# Shaping a minibinder against a biotin carrier protein

A methionine on a loop marks this site, with side chains from two binder helices gathered around it. It belongs to the target, the biotin carboxyl carrier protein subunit of acetyl-CoA carboxylase from Actinomycetes. All structures and binding outcomes here come from computation, and none has been measured.

Target sequence, possibly a single domain: MSSTLQAVTSDIPALVQEVMAEKGRRVSEGDILLILEAMKMEIPVFAETDGYVAEVHVGAGDLVREEQTVITLAT

Starting minibinder, 94 residues: MFFDDDRRRRRLRRRLRRLIREINYYLELIQIALRRMPDTIKQRILIFIFRFAIFLYIEVKRRMKRNPDSEEYIKVLMIILDMLKIILRIAREQ

Predicted starting complex, target first:
């Protein structure tokens, strides 16, 4: 079994509305890691693989840019 | 020939990066412009169309992650960019 770090990035410039991910917690593919917002549109960010949360880089109220890493997963 | 395929993929990726950069420039400008507009029917319609454009763009980016080397993305991203240019133009009209 090998573990690799994967960056979870924002697709667009947005505001972080809520962070569900917690460092050290297990996640499954399809789990919502955080919710972004642009013009009041909620944009969920999903885990694309099974794994666990290695690092959370952002908090509610943060502004993020396209391609900015928001979460690091260990897979 | 190995080098011909690699050059084609590099050219495609450069075009896609340029389009994505331009789209994100407009996404930032439109959010600023829409926030400055009064709460009118015009503003609500533009926000609706803008949200639809964002939805389409995110779907394209998801597909690009799964299959990054399709030239079809150029056409779709250009359509999205055209939508964003129109939204910004209307948002700035007096």
């Amino acid at each position: 079994m090998s573990s690799t770090l994967q960056a979870v990035t924002s697709d667009i410039p947005a505001l972080v509305q809520e962070v569900m991910a917690e460092k050290g917690r297990r996640v499954s593919e399809g789990d919502i890691l955080l919710i972004l917002e642009a013009m009041k549109m909620e944009i969920p960010v999903f885990a694309e693989t099974d794994g666990y949360v290695a690092e959370v880089h952002v908090g509610a109220g943060d502004l993020v840019r396209e391609e900015q890493t928001v979460i690091t997963l260990a897979t | 020939m190995f080098f011909d395929d690699d050059r084609r993929r590099r050219r495609l990726r450069r075009r896609l990066r340029r389009l994505i950069r331009e789209i994100n420039y407009y996404l930032e400008l439109i959010q600023i412009a829409l926030r400055r507009m009064p709460d009118t029917i015009k503003q609500r319609i533009l926000i609706f169309i803008f949200r639809f454009a964002i939805f389409l763009y995110i779907e394209v980016k998801r597909r690009m992650k799964r299959n990054p080397d399709s030239e079809e993305y150029i056409k779709v991203l250009m359509i999205i960019l055209d939508m964003l240019k129109i939204i910004l133009r209307i948002a700035r009209e007096q």

Each trial alters the working design, meaning the best so far, and is compared with it. Substitutions carry forward only where stated.

## Trial 1: R35K/K65Q

Q: Binder R35, on helix 1, rests against target M39, while K65, on helix 2, forms salt bridges with target D11 and E48. What does R35K/K65Q do?

A: It comes out far behind in the prediction, with no reliable placement on the target. Losing the charge at binder position 65 is a plausible cause, though neither substitution is tested alone.

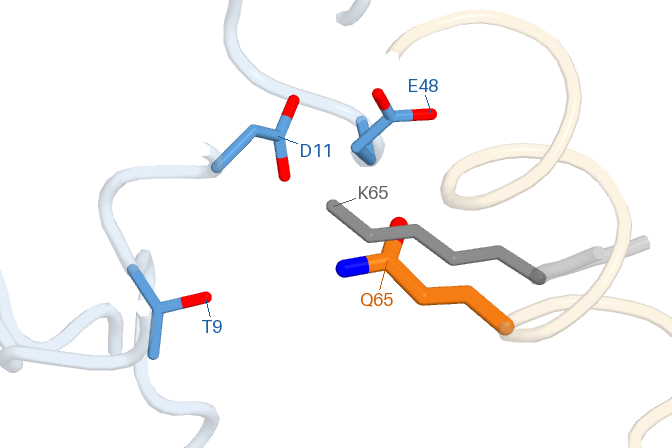
K65Q is shown with the old side chain gray, the new one orange, and target T9, D11 and E48 blue. Each close-up shows one of several predicted models, with close polar atoms joined by dashes; the text follows the consensus of the predictions, so the two can differ.

## Trial 2: E28F/Q31V

Q: On helix 1, E28 touches target P13, while Q31 hydrogen-bonds to that proline's backbone and touches target M39. How does E28F/Q31V fare?

A: It is expected to reduce affinity greatly, and no dependable binding arrangement emerges. Valine's side chain cannot make glutamine's hydrogen bond, but either substitution could be responsible.

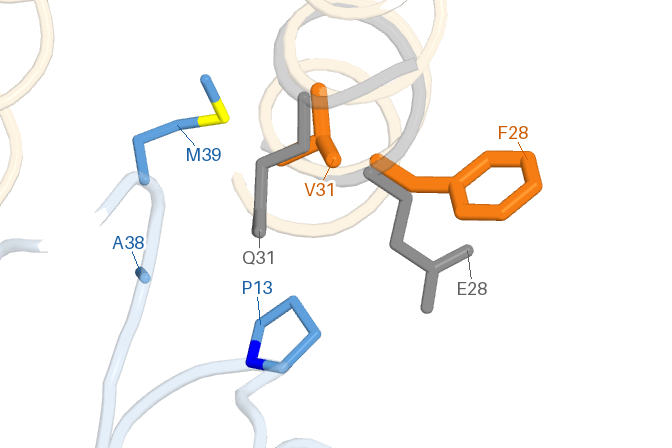
E28F/Q31V is laid onto the earlier design's pose beside target P13, A38 and M39.

## Trial 3: I20R

Q: Binder I20, on helix 1, only grazes target E66. What happens when I20R puts a positive charge there?

A: The prediction is about level, so I20 stays. The arginine merely brushes target E66 and E67, probably too lightly to matter. Elsewhere, binder I54 reaches target I12, and binder Y57 touches and hydrogen-bonds to target E66.

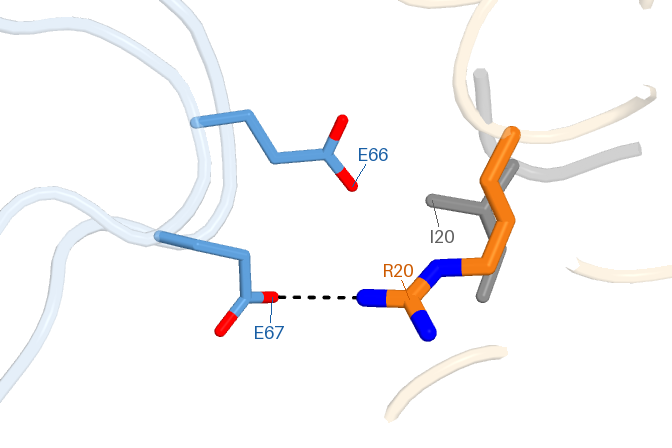
I20R is shown near target E66 and E67.

## Trial 4: N24S

Q: Binder N24, on helix 1, lies against target E66. What does the smaller side chain of N24S do?

A: It is expected to enhance affinity greatly and joins the working design. S24 keeps the contact and adds a hydrogen bond to E66. The I54 and Y57 contacts from trial 3 also appear, but they brought no net gain there, so serine's own bond is the likelier explanation.

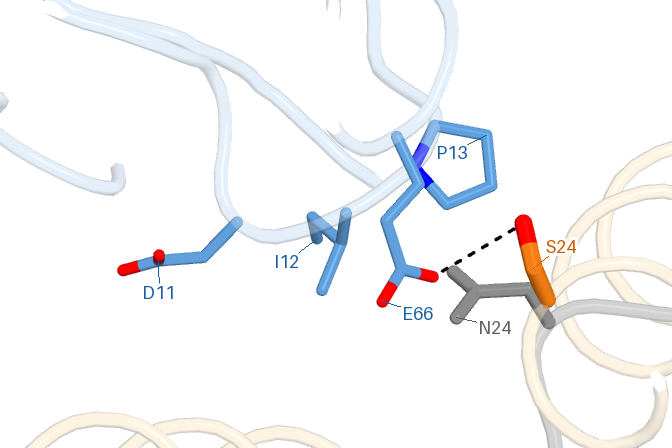
N24S is shown with target D11, I12, P13 and E66.

## Trial 5: K61R

Q: Binder K61, on helix 2, forms salt bridges with target E66 and E67 and hydrogen-bonds to the backbone of target D11. How does K61R compare?

A: In the prediction it falls far behind. Arginine keeps the salt bridges but loses the backbone bond, and binder I54 leaves target I12. Charge alone seems insufficient, perhaps because lysine's compact tip fits where arginine's broad one cannot.

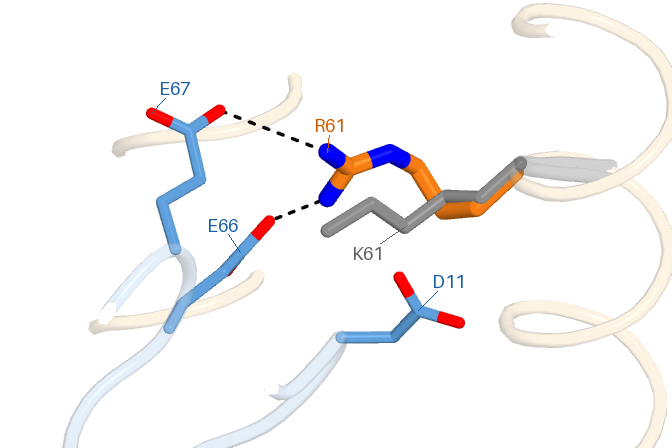
K61R is shown with target D11, E66 and E67.

## Trial 6: E28R

Q: Binder E28 touches target P13 and now forms a salt bridge with target R65. What follows from reversing its charge with E28R?

A: A large drop in affinity is expected. The binder finds no convincing position, possibly because the new arginine repels the target's.

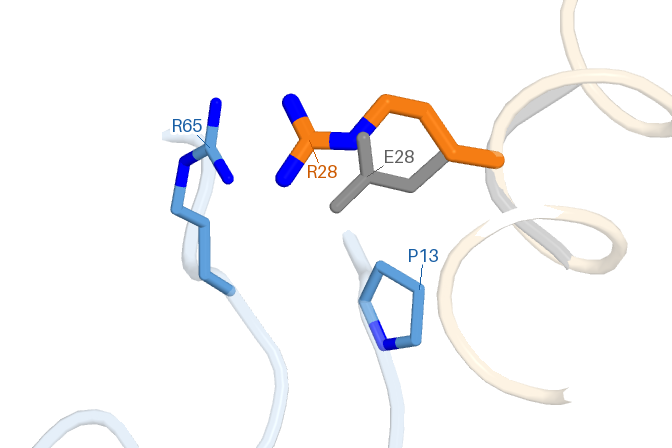
E28R is laid onto the earlier design's pose beside target P13 and R65.

## Trial 7: K61L

Q: Binder K61 links the target's D11 backbone with its E66 and E67. What does the hydrophobic substitution K61L do?

A: It comes out far behind in the prediction. Leucine only leans on D11. Binder S24 and Y57 lose their hydrogen bonds to E66, and I54 loses target I12, suggesting that lysine organizes the surrounding polar network.

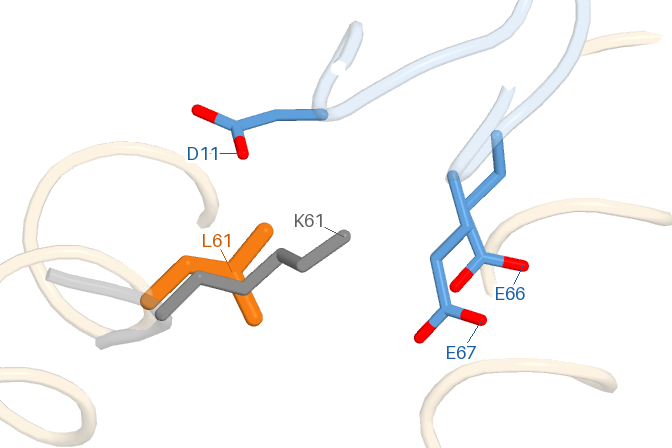
K61L is shown with target D11, E66 and E67.

## Trial 8: E28D/K65F

Q: Binder E28 meets target P13 and R65, while binder K65 pairs with target D11 and E48. What comes of E28D/K65F?

A: The pair is expected to reduce affinity sharply. The shorter D28 still touches P13 but loses its salt bridge, F65 makes no lasting contact, and binder I54 parts from target I12. Lost charge pairing probably matters, though the blame cannot be divided between the substitutions.

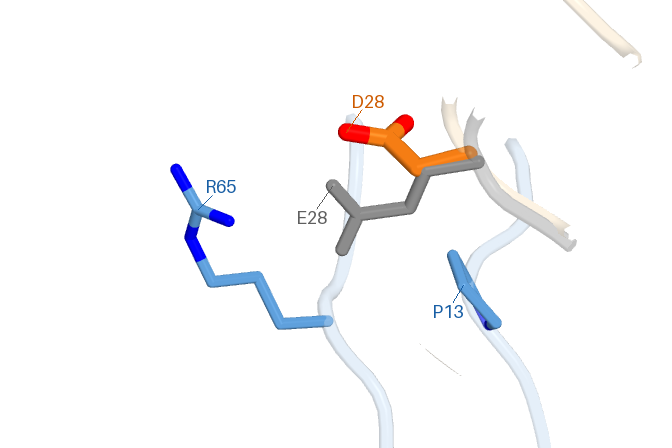
E28D is shown beside target P13 and R65.

## Trial 9: Q31L

Q: Binder Q31 hydrogen-bonds to the target's P13 backbone and rests on its A38 and M39. How does the similarly sized leucine of Q31L fare?

A: The prediction puts it far behind. Leucine touches the same residues without the hydrogen bond, while binder I58 loses target I43 and binder K65 loses its bridge to target E48. Glutamine's amide may hold the binder in register.

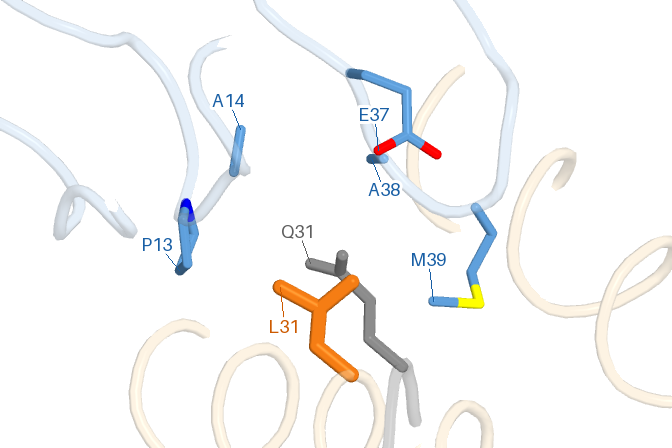
Q31L is shown with target P13, A14, E37, A38 and M39.

## Trial 10: K65R

Q: Binder K65 bridges the target acids D11 and E48. What does K65R do?

A: It comes out ahead in the prediction and is carried forward. The salt bridges persist, and binder K61 now also nestles against D11. Arginine's broad charged group may span these acids more comfortably.

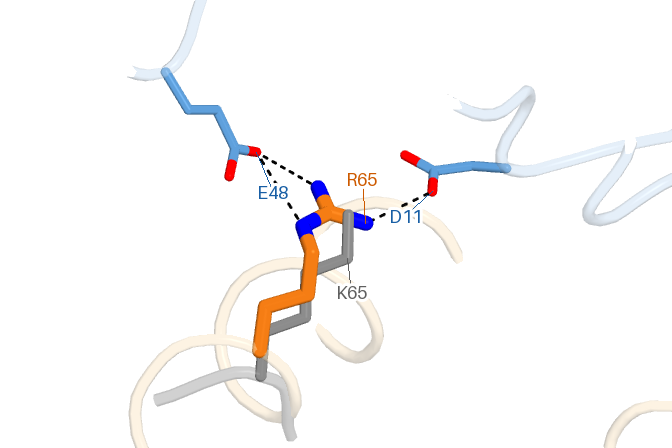
K65R is shown with target D11 and E48.

## Trial 11: R51L

Q: Binder R51, on helix 2, hydrogen-bonds to the backbone of target M39 and lies along target M41. What is the effect of R51L?

A: It is expected to reduce affinity. Leucine still touches M41, but the backbone bond disappears, as does binder I54's contact with M41. Arginine's polar tip seems to contribute alongside its hydrocarbon stem.

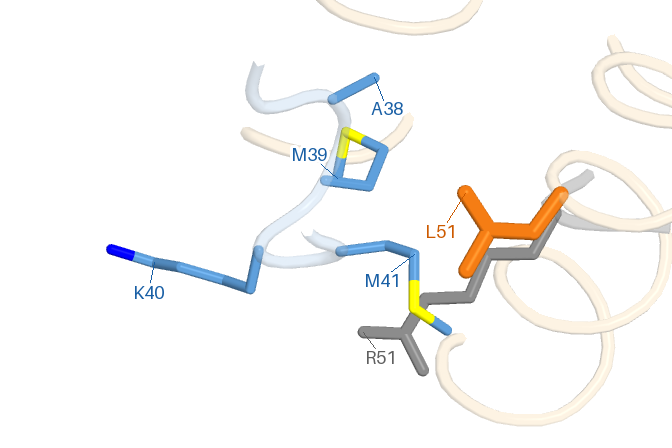
R51L is shown with target A38, M39, K40 and M41.

## Trial 12: E28R

Q: In the present working design, E28 touches target P13 without a salt bridge to target R65. How does E28R fare in this setting?

A: It again lands far behind in the prediction, without a trustworthy pose. A broken salt bridge therefore cannot be the whole explanation, although repulsion from target R65 would fit both trials.

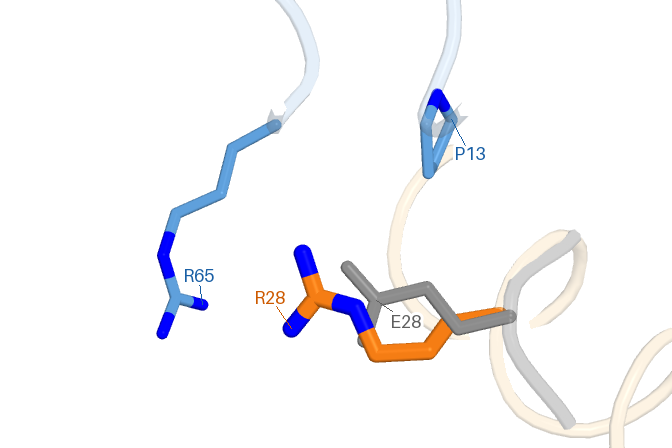
E28R is shown near target P13 and R65.

## Trial 13: R51F

Q: Binder R51 engages the target's M39 backbone and M41. What happens when R51F offers an aromatic ring?

A: The variant comes out behind in the prediction. F51 touches M41, while binder I58 loses target I43. Like leucine, phenylalanine cannot supply the backbone bond, which is the likely shared cost.

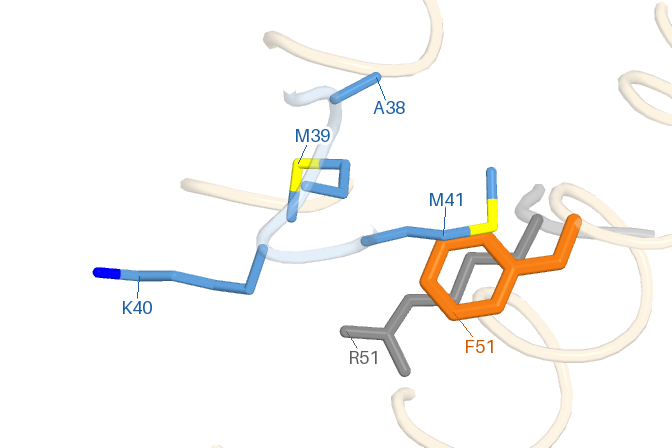
R51F is shown with target A38, M39, K40 and M41.

## Trial 14: I58Y

Q: Binder I58, on helix 2, sits against target I12 and I43. What does I58Y do at this hydrophobic patch?

A: It is expected to reduce affinity greatly, and the binder's placement becomes uncertain. Tyrosine may be too bulky or too polar for the space.

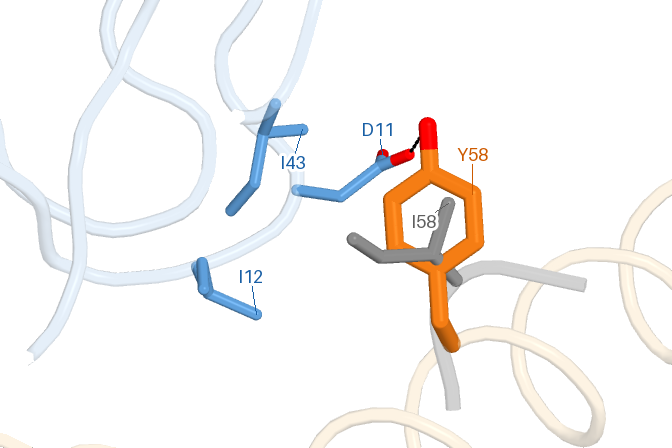
I58Y is shown with target D11, I12 and I43.

## Trial 15: L34F

Q: Binder L34, on helix 1, helps surround target M39. How does the larger side chain of L34F compare?

A: It falls behind in the prediction. F34 touches target M39 and K40, and binder I30 reaches M39. However, binder R35 and I47 lose M39, and R51 loses its backbone bond, so the ring appears to displace useful neighbours.

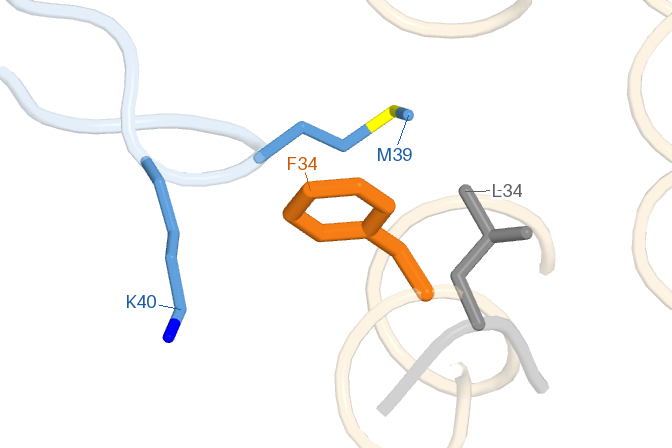
L34F is shown beside target M39 and K40.

## Trial 16: I47T/F55L

Q: On helix 2, I47 rests on target M39, while F55 only skims target M41. What does I47T/F55L do?

A: The pair is expected to enhance affinity, and both substitutions are kept. L55 settles against M41, T47 hardly reaches M39, and binder I54 loses target I12. Better packing on M41 may outweigh the losses, but neither substitution can be credited alone.

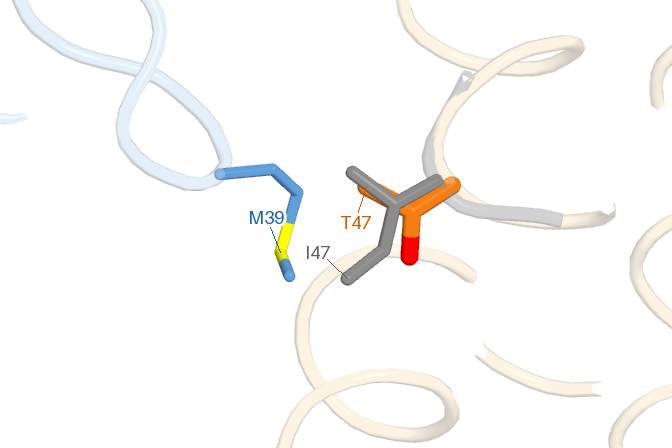
I47T is shown beside target M39.

## The resulting design: N24S/I47T/F55L/K65R

The best design overall carries N24S/I47T/F55L/K65R. It comes out far ahead of the start in the prediction, with a confidently modelled interface.

Final sequence: MFFDDDRRRRRLRRRLRRLIREISYYLELIQIALRRMPDTIKQRILTFIFRFAILLYIEVKRRMRRNPDSEEYIKVLMIILDMLKIILRIAREQ

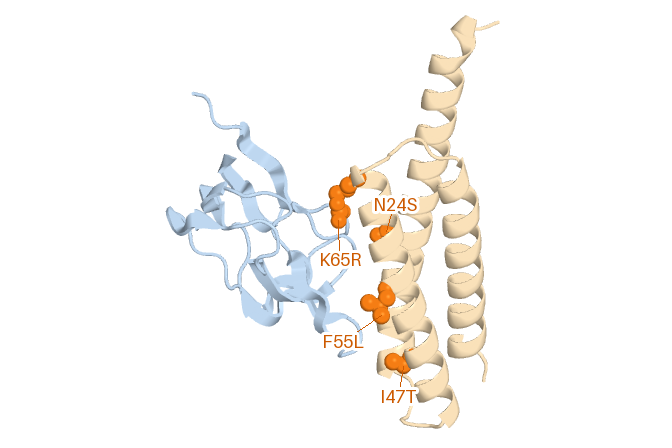
The final complex is shown with the target pale blue, the binder pale orange, and side chains that differ from the start as orange spheres.

## What this target wants from a binder

At the target's acidic patch, the predictions favor precisely fitted polar side chains. Binder S24 and Y57 hydrogen-bond to target E66, lysine at 61 joins the target's D11 backbone to its E66 and E67, and arginine at 65 spans target D11 and E48. Lysine and arginine suit different positions despite their shared charge.

The predictions also favor hydrogen bonds to the target's backbone, from binder Q31 to P13 and from binder R51 to M39, along with glutamate at binder position 28, near target R65. For packing, they prefer moderate aliphatic side chains: binder L34 on target M39, I58 on target I12 and I43, and possibly L55 on target M41, tested only alongside T47.

The changes to avoid, on these predictions, are a positive charge at binder position 28, aromatic bulk at 34 or 58, and hydrophobic replacements for the side chains that bond to the target's backbone.